A nanobody against a clostridial anti-sigma F factor antagonist

The target was the anti-sigma F factor antagonist from Clostridia, a regulator of spore formation. Its site was a largely helical surface where nonpolar side chains lay among serines, glycines and lysines. The binder was a nanobody of 113 residues, numbered here sequentially rather than by an antibody scheme.

Target sequence: MYLKFDKSLDSLIVHLIGELDHHSAEEVRVKIDDRIERDNITKVILDFSKVTFMDSSGIGAVVGRYKKVSAKGGKICVADVNSSVNRVFELSGLFKIIKKFDNVDEAVRCI

Starting nanobody: EVQLVESGGGVVQPGGSLRLSCVASRITLSDRFVAWYRQTPGNQRDWLATIFDGDLTIYADSVKGRFTVSRDNAKNTVYLQMNSLRPEDTALYYCRDLQYGYWGQGTLVTVSS

In silico complex, binder last:
Amino acid sequence: MYLKFDKSLDSLIVHLIGELDHHSAEEVRVKIDDRIERDNITKVILDFSKVTFMDSSGIGAVVGRYKKVSAKGGKICVADVNSSVNRVFELSGLFKIIKKFDNVDEAVRCI
Amino acid sequence: EVQLVESGGGVVQPGGSLRLSCVASRITLSDRFVAWYRQTPGNQRDWLATIFDGDLTIYADSVKGRFTVSRDNAKNTVYLQMNSLRPEDTALYYCRDLQYGYWGQGTLVTVSS
Repeated sequence: MYLKFDKSLDSLIVHLIGELDHHSAEEVRVKIDDRIERDNITKVILDFSKVTFMDSSGIGAVVGRYKKVSAKGGKICVADVNSSVNRVFELSGLFKIIKKFDNVDEAVRCI
Repeated sequence: EVQLVESGGGVVQPGGSLRLSCVASRITLSDRFVAWYRQTPGNQRDWLATIFDGDLTIYADSVKGRFTVSRDNAKNTVYLQMNSLRPEDTALYYCRDLQYGYWGQGTLVTVSS
């Protein structure tokens, strides 16, 4: 798993590249939290366009970021999930609290 | 070996209440994501509710305000409290541990007069 960070308007864009699983979830947690704190981020867009696989450890990483950002009065969303990752979000019910967008540009405009 | 067992199903009149239990063997549920589903014949299992770590809970619109999910870590049990039951809630109810994907066998709820 590799992370790349961008900013657009007042949003932190987190580009996730690879597999989001029990091997990578802790690294994802630590790096995203560090950037949120450093830049006092309140809007987070998780770009899933290059995420090939996610398991329930990945759900935990996403839920934890939701809790952290929500505690600051902020928002988090996901963009460009593939069908298999989408199913993991659906089976957990997480889309009830995290909005999904088709792509990062839409997420930036609508978050 | 690892088993999830639902219980507490039965026959109840419209407007009634039931509490379902999901008990696990050989795994600890206290820090796991557990979800409830229901299934009617010929249909897919519908997601109803999830309890995450730290007791964050979320619900499908069809049951929000009527159903409550909770956990008792001392008993290694997750509950689904179902209030204001309607005939359309009649189904086979399942719990699932989302981390490992384990399913229970289901418990039948019948809501009829």

All structures, and all gains, losses and ties in binding, were computed rather than measured. Each design was made from the best one so far, called the reference, and compared with it. Mutations always refer to the nanobody.

The first design carried L98E, in CDR3, and scored far below the starting nanobody. Leu98 had rested against the target's Ser92, but with glutamate there was no reliable model of the complex. A plausible reason is the cost of taking a charged group out of water to fill a nonpolar position.

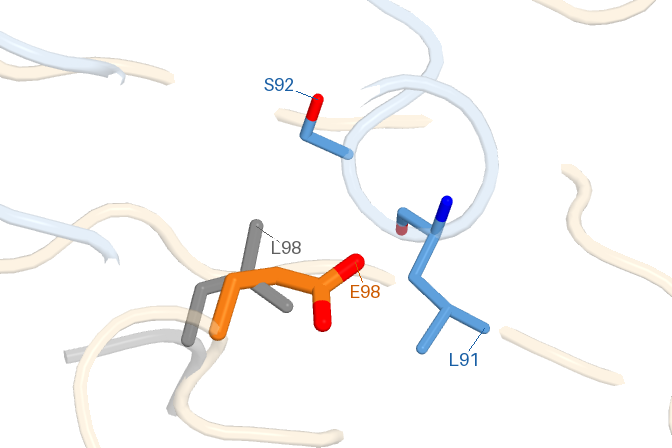
L98E near target Leu91 and Ser92, overlaid on the earlier pose, with the old side chain gray, the new one orange and target residues blue. In every panel, a dashed line is a polar contact in that particular model; the text follows the consensus of the predictions, so the two can differ.

With Q99L, predicted binding was essentially unchanged, and the reference stayed. The backbone of Gln99 had formed a hydrogen bond with target Ser56, whereas leucine only grazed that residue. The bond apparently contributed little in this setting.

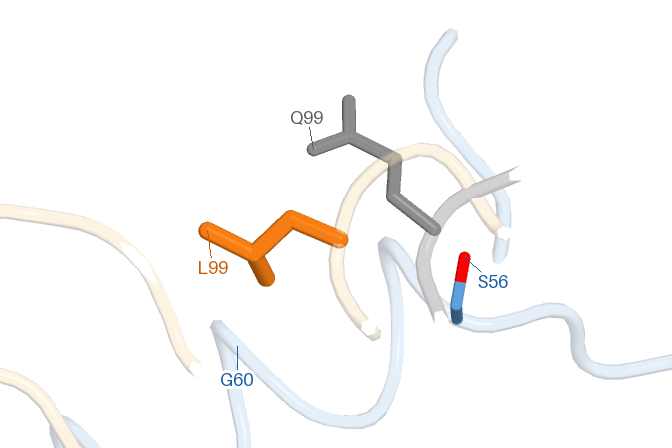
Q99L with target Ser56 and Gly60.

In CDR1, F33E weakened the modelled interaction. Phe33 had lain on target Ile59 and Gly60; glutamate kept only a faint contact with Gly60, and the salt bridge from nanobody Asp53 to target Lys67 disappeared. A glycine leaves the helix backbone exposed, offering a surface that probably suited a flat ring better than a carboxylate.

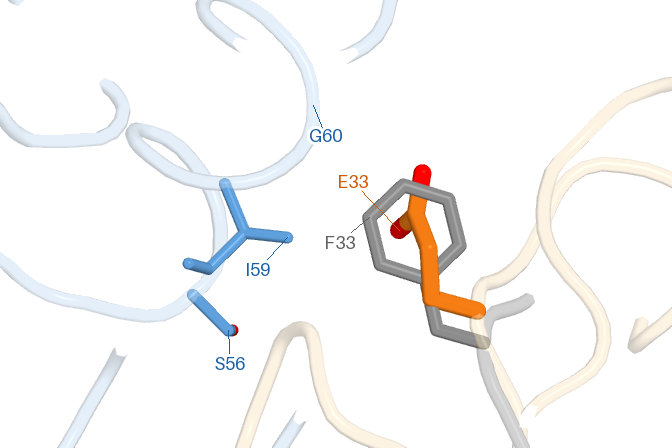
F33E with target Ser56, Ile59 and Gly60.

F33Y scored level with the reference and was not kept. Tyrosine covered target Ile59 and Gly60 as phenylalanine had, and its hydroxyl brought no evident benefit.

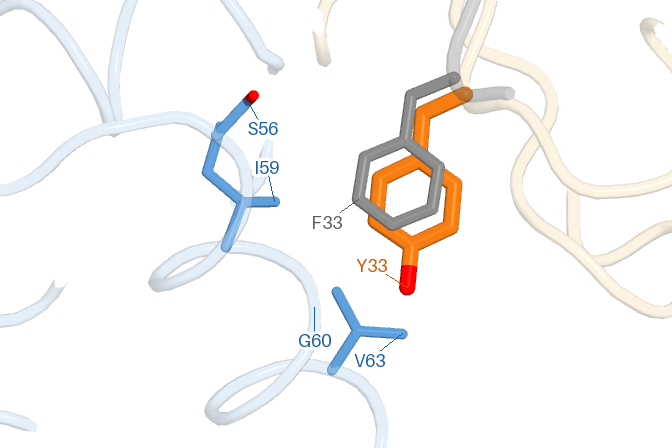
F33Y with target Ser56, Ile59, Gly60 and Val63.

F33H was predicted to boost binding, and this design became the reference. Histidine kept the contact with target Ile59, settled against Ser56 and formed a hydrogen bond to its backbone. Nanobody Phe52 and Leu98 also reached Ile59. The likely advantage was a compact ring that could both pack and supply a polar partner. Nanobody Asp53 lost its hydrogen bond and salt bridge to target Lys67, so these seemed dispensable.

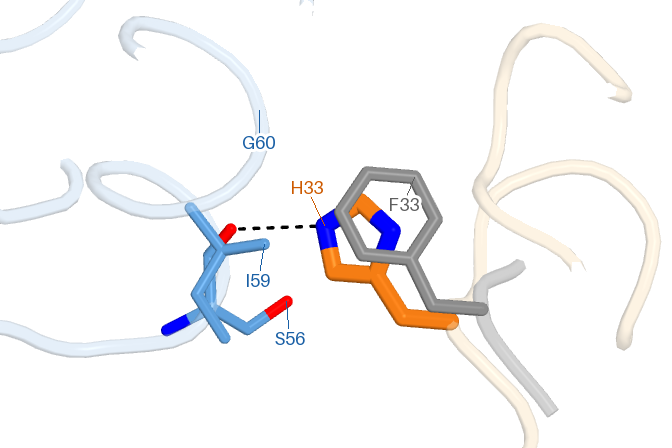
F33H with target Ser56, Ile59 and Gly60.

The next design combined T50M, I58R and Y59K in CDR2, and predicted binding was sharply reduced. No dependable pose was found. In the reference, Thr50 had bonded to the backbone of target Ser92, Ile58 had lain against target Gly93 and Ile97, and Tyr59 had brushed target Lys96. Losing the threonine hydroxyl or bringing positive charges near that lysine could each have hurt, but the effects could not be separated.

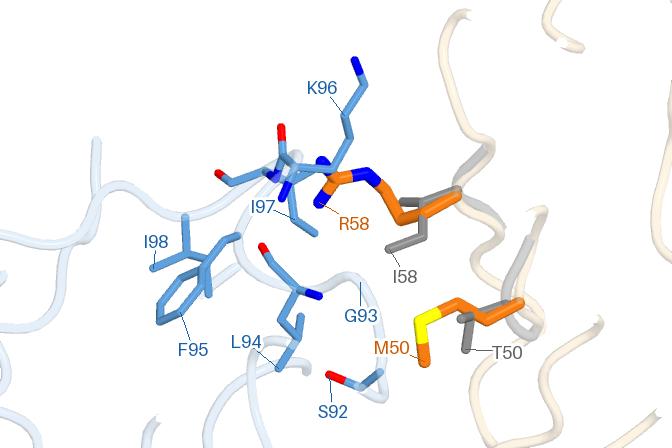
T50M and I58R, overlaid on the earlier pose, beside the target segment from Ser92 to Ile98.

Together, F52S, G54Q and Q99S scored below the reference. Phe52 had covered target Ile59, Val63 and Leu94, while serine scarcely reached Gly60. Position 54 traded a glancing contact with target Lys67 for one with Arg29, and Ser99 retained a hydrogen bond to target Ser56 without the packing that glutamine had by then acquired. The nanobody shifted, gaining hydrogen bonds to target Ser92 and Lys67 but losing contacts with Tyr66 and Gly93 and the salt bridge from its own Asp61 to target Lys96. Removal of the ring was a plausible cause, though not an isolated one.

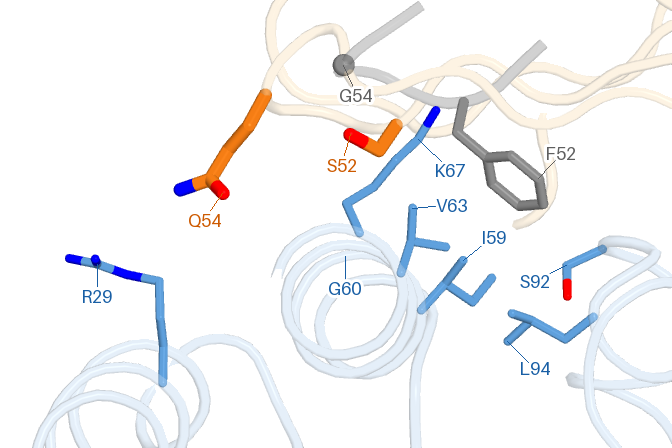
F52S and G54Q with target residues including Arg29, Ile59, Gly60, Val63, Lys67 and Leu94.

With F52Y, L56I and R96H, the modelled interaction became much weaker, and the complex could not be placed with confidence. The mutations put a hydroxyl on the ring facing target Ile59, Val63 and Leu94, reshaped the leucine touching target Tyr66, and replaced an arginine at the fringe of target Leu91. Burying an unpaired hydroxyl is costly, but any of the three might have been responsible.

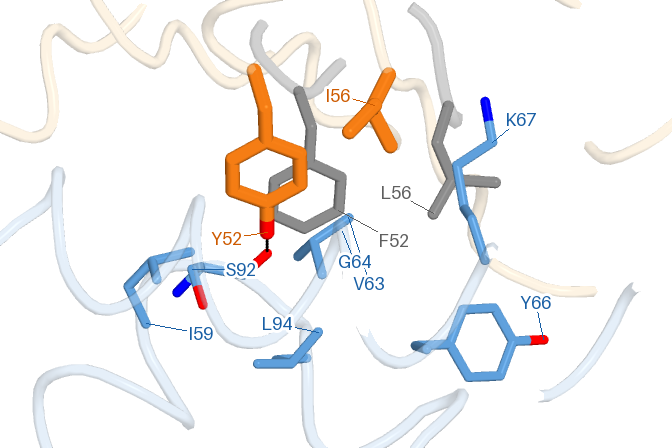
F52Y and L56I with target residues including Ile59, Val63, Tyr66, Lys67 and Leu94.

L56F improved predicted binding and was carried forward. Where leucine had touched only target Tyr66, phenylalanine also reached Val63, Lys67 and Ile97, and the framework residue Trp47 gained contact with target Ser92. The broader ring presumably covered more nonpolar surface, which can include the hydrocarbon stem of a lysine.

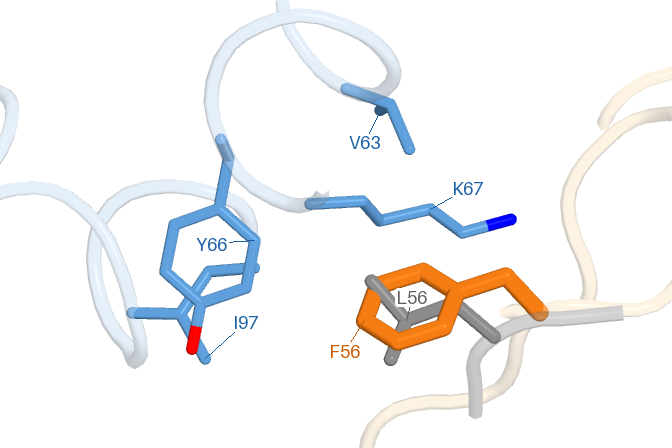
L56F with target Val63, Tyr66, Lys67 and Ile97.

L98F left predicted binding about where it was and was set aside. The ring added target Ile59 and Val88 to the contacts leucine had made with Leu91 and Ser92. Meanwhile, nanobody Gln99 gave up its packing and a hydrogen bond at target Ser56 and bonded to the backbone of Met54. These changes may have offset each other.

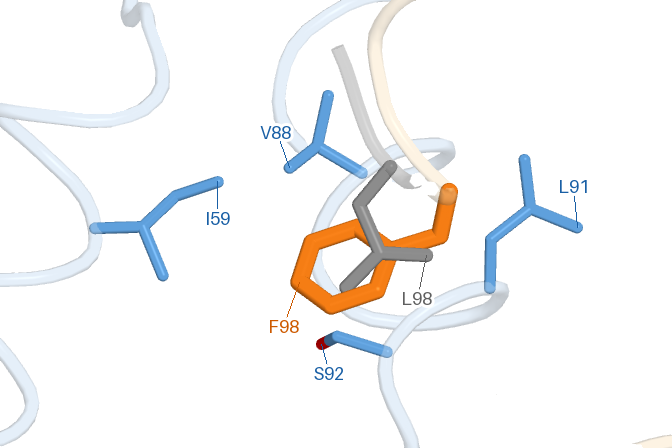
L98F with target Ile59, Val88, Leu91 and Ser92.

A design joining R32K, L98F and Q99D scored above the reference and replaced it. Phe98 lay against target Ile59, Leu91 and Ser92, and Asp99 formed a hydrogen bond with target Ser56, although glutamine's wider contacts there and with Asp55 were lost. Neither arginine nor lysine at position 32 made lasting contact. Nanobody Arg96 was also no longer close to target Arg87, which may have eased a repulsion. Since L98F alone had been neutral, the gain seemed to need at least one of the other mutations.

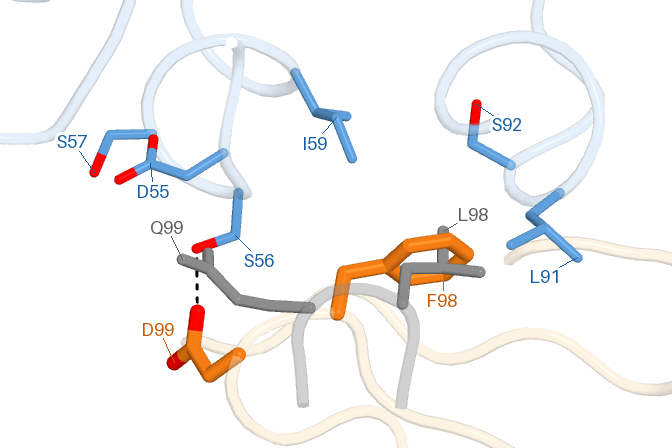
L98F and Q99D with target residues including Asp55, Ser56, Ile59, Leu91 and Ser92.

F52L was predicted to diminish binding greatly. Leucine held on to target Val63 but lost Ile59 and Leu94, and the framework residue Tyr37 no longer packed against target Leu91. Nonpolar character alone was evidently insufficient; spanning this patch seemed to take the breadth of phenylalanine. Both earlier designs that replaced Phe52 had also fared poorly.

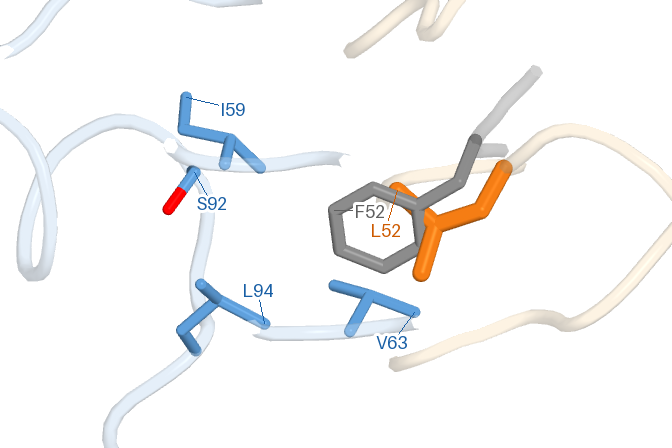
F52L with target Ile59, Val63, Ser92 and Leu94.

The reversion H33F scored below the reference. Phenylalanine touched target Ser56, Ile59 and Gly60, but could not make histidine's hydrogen bond to the Ser56 backbone. Histidine had now prevailed in two backgrounds, supporting the inference that this bond was worth more than extra packing.

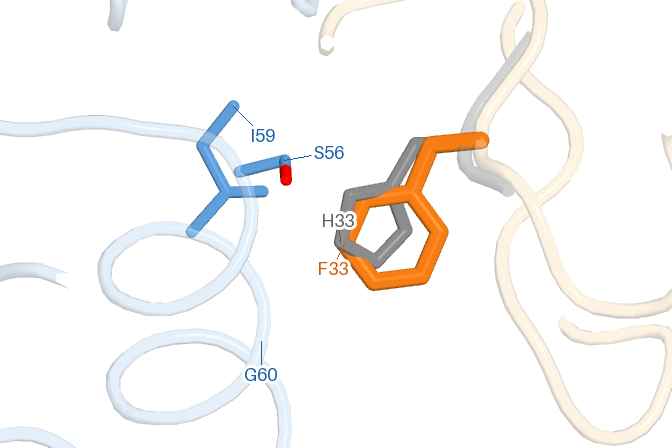
H33F with target Ser56, Ile59 and Gly60.

F98I reduced predicted binding. Isoleucine still met target Ile59 and Ser92 but no longer Leu91, and nanobody Arg96 again approached target Arg87. New contacts from nanobody Phe52 to target Ser92 and from Asp99 to the target's Ser56 backbone did not compensate. Because leucine and phenylalanine had earlier scored alike, isoleucine's branching close to the backbone may have mattered more than the absence of a ring.

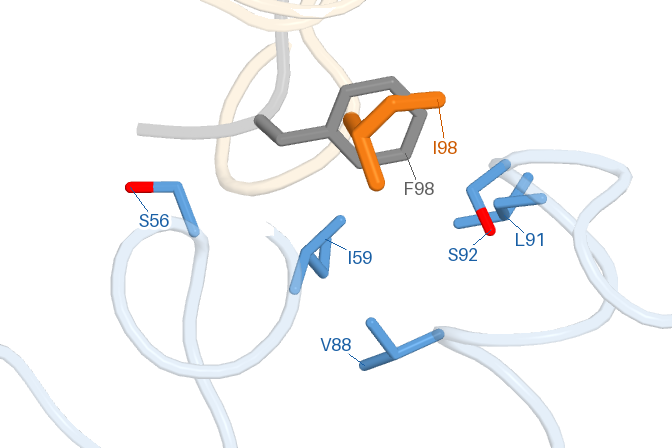
F98I with target Ser56, Ile59, Val88, Leu91 and Ser92.

T50Y made the modelled interaction far weaker. Threonine had formed a hydrogen bond to the backbone of target Ser92, and tyrosine yielded no credible pose. Its hydroxyl sits much farther out, so it probably could not reproduce the bond, and its ring may have crowded the interface. The earlier design with methionine here was consistent with that reading.

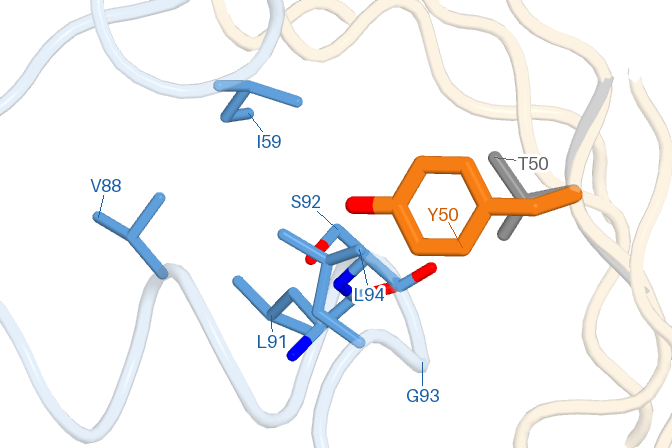
T50Y, overlaid on the earlier pose, with target residues including Leu91, Ser92, Gly93 and Leu94.

The reversion F56L made no clear difference to predicted binding, and the reference was retained. Leucine touched only target Tyr66, giving up Val63, Lys67 and Ile97. The contacts did not explain the tie, which suggested that the earlier benefit of phenylalanine depended on the surrounding sequence.

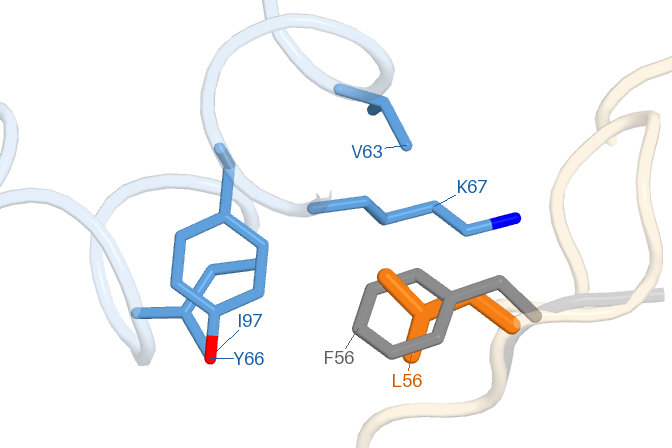
F56L with target Val63, Tyr66, Lys67 and Ile97.

The best design overall carried R32K, F33H, L56F, L98F and Q99D. Its predicted binding was far better than that of the starting nanobody, and its interface was modelled with confidence.

Final nanobody: EVQLVESGGGVVQPGGSLRLSCVASRITLSDKHVAWYRQTPGNQRDWLATIFDGDFTIYADSVKGRFTVSRDNAKNTVYLQMNSLRPEDTALYYCRDFDYGYWGQGTLVTVSS

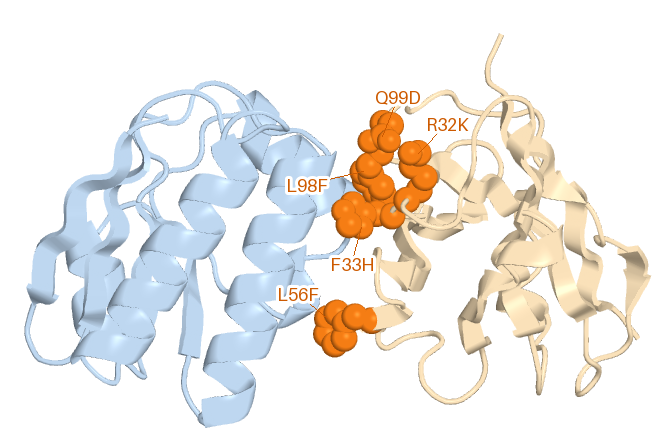
The final complex, with the target pale blue, the nanobody pale orange and side chains that differ from the start as orange spheres.

For this target, the predictions favored nonpolar packing supported by short polar side chains bonded to its backbone. On the nanobody, that meant phenylalanine at 52 across target Ile59, Val63 and Leu94, histidine at 33 against target Ser56, and threonine at 50 against target Ser92. Position 98 suited phenylalanine or leucine near target Leu91 and Ser92, and position 56 took either beside target Tyr66. Position 99 appeared more tolerant, with aspartate favored only as part of a combination.

Other nanobody residues completed the modelled interface without being tested singly: Tyr37 bonded to the backbone of target Leu91, Trp47 and Ile58 packed around target Gly93, and Asp61 paired with target Lys96. The predictions argued against glutamate at 33 or 98, isoleucine at 98, a smaller side chain at 52 and a bulky one at 50.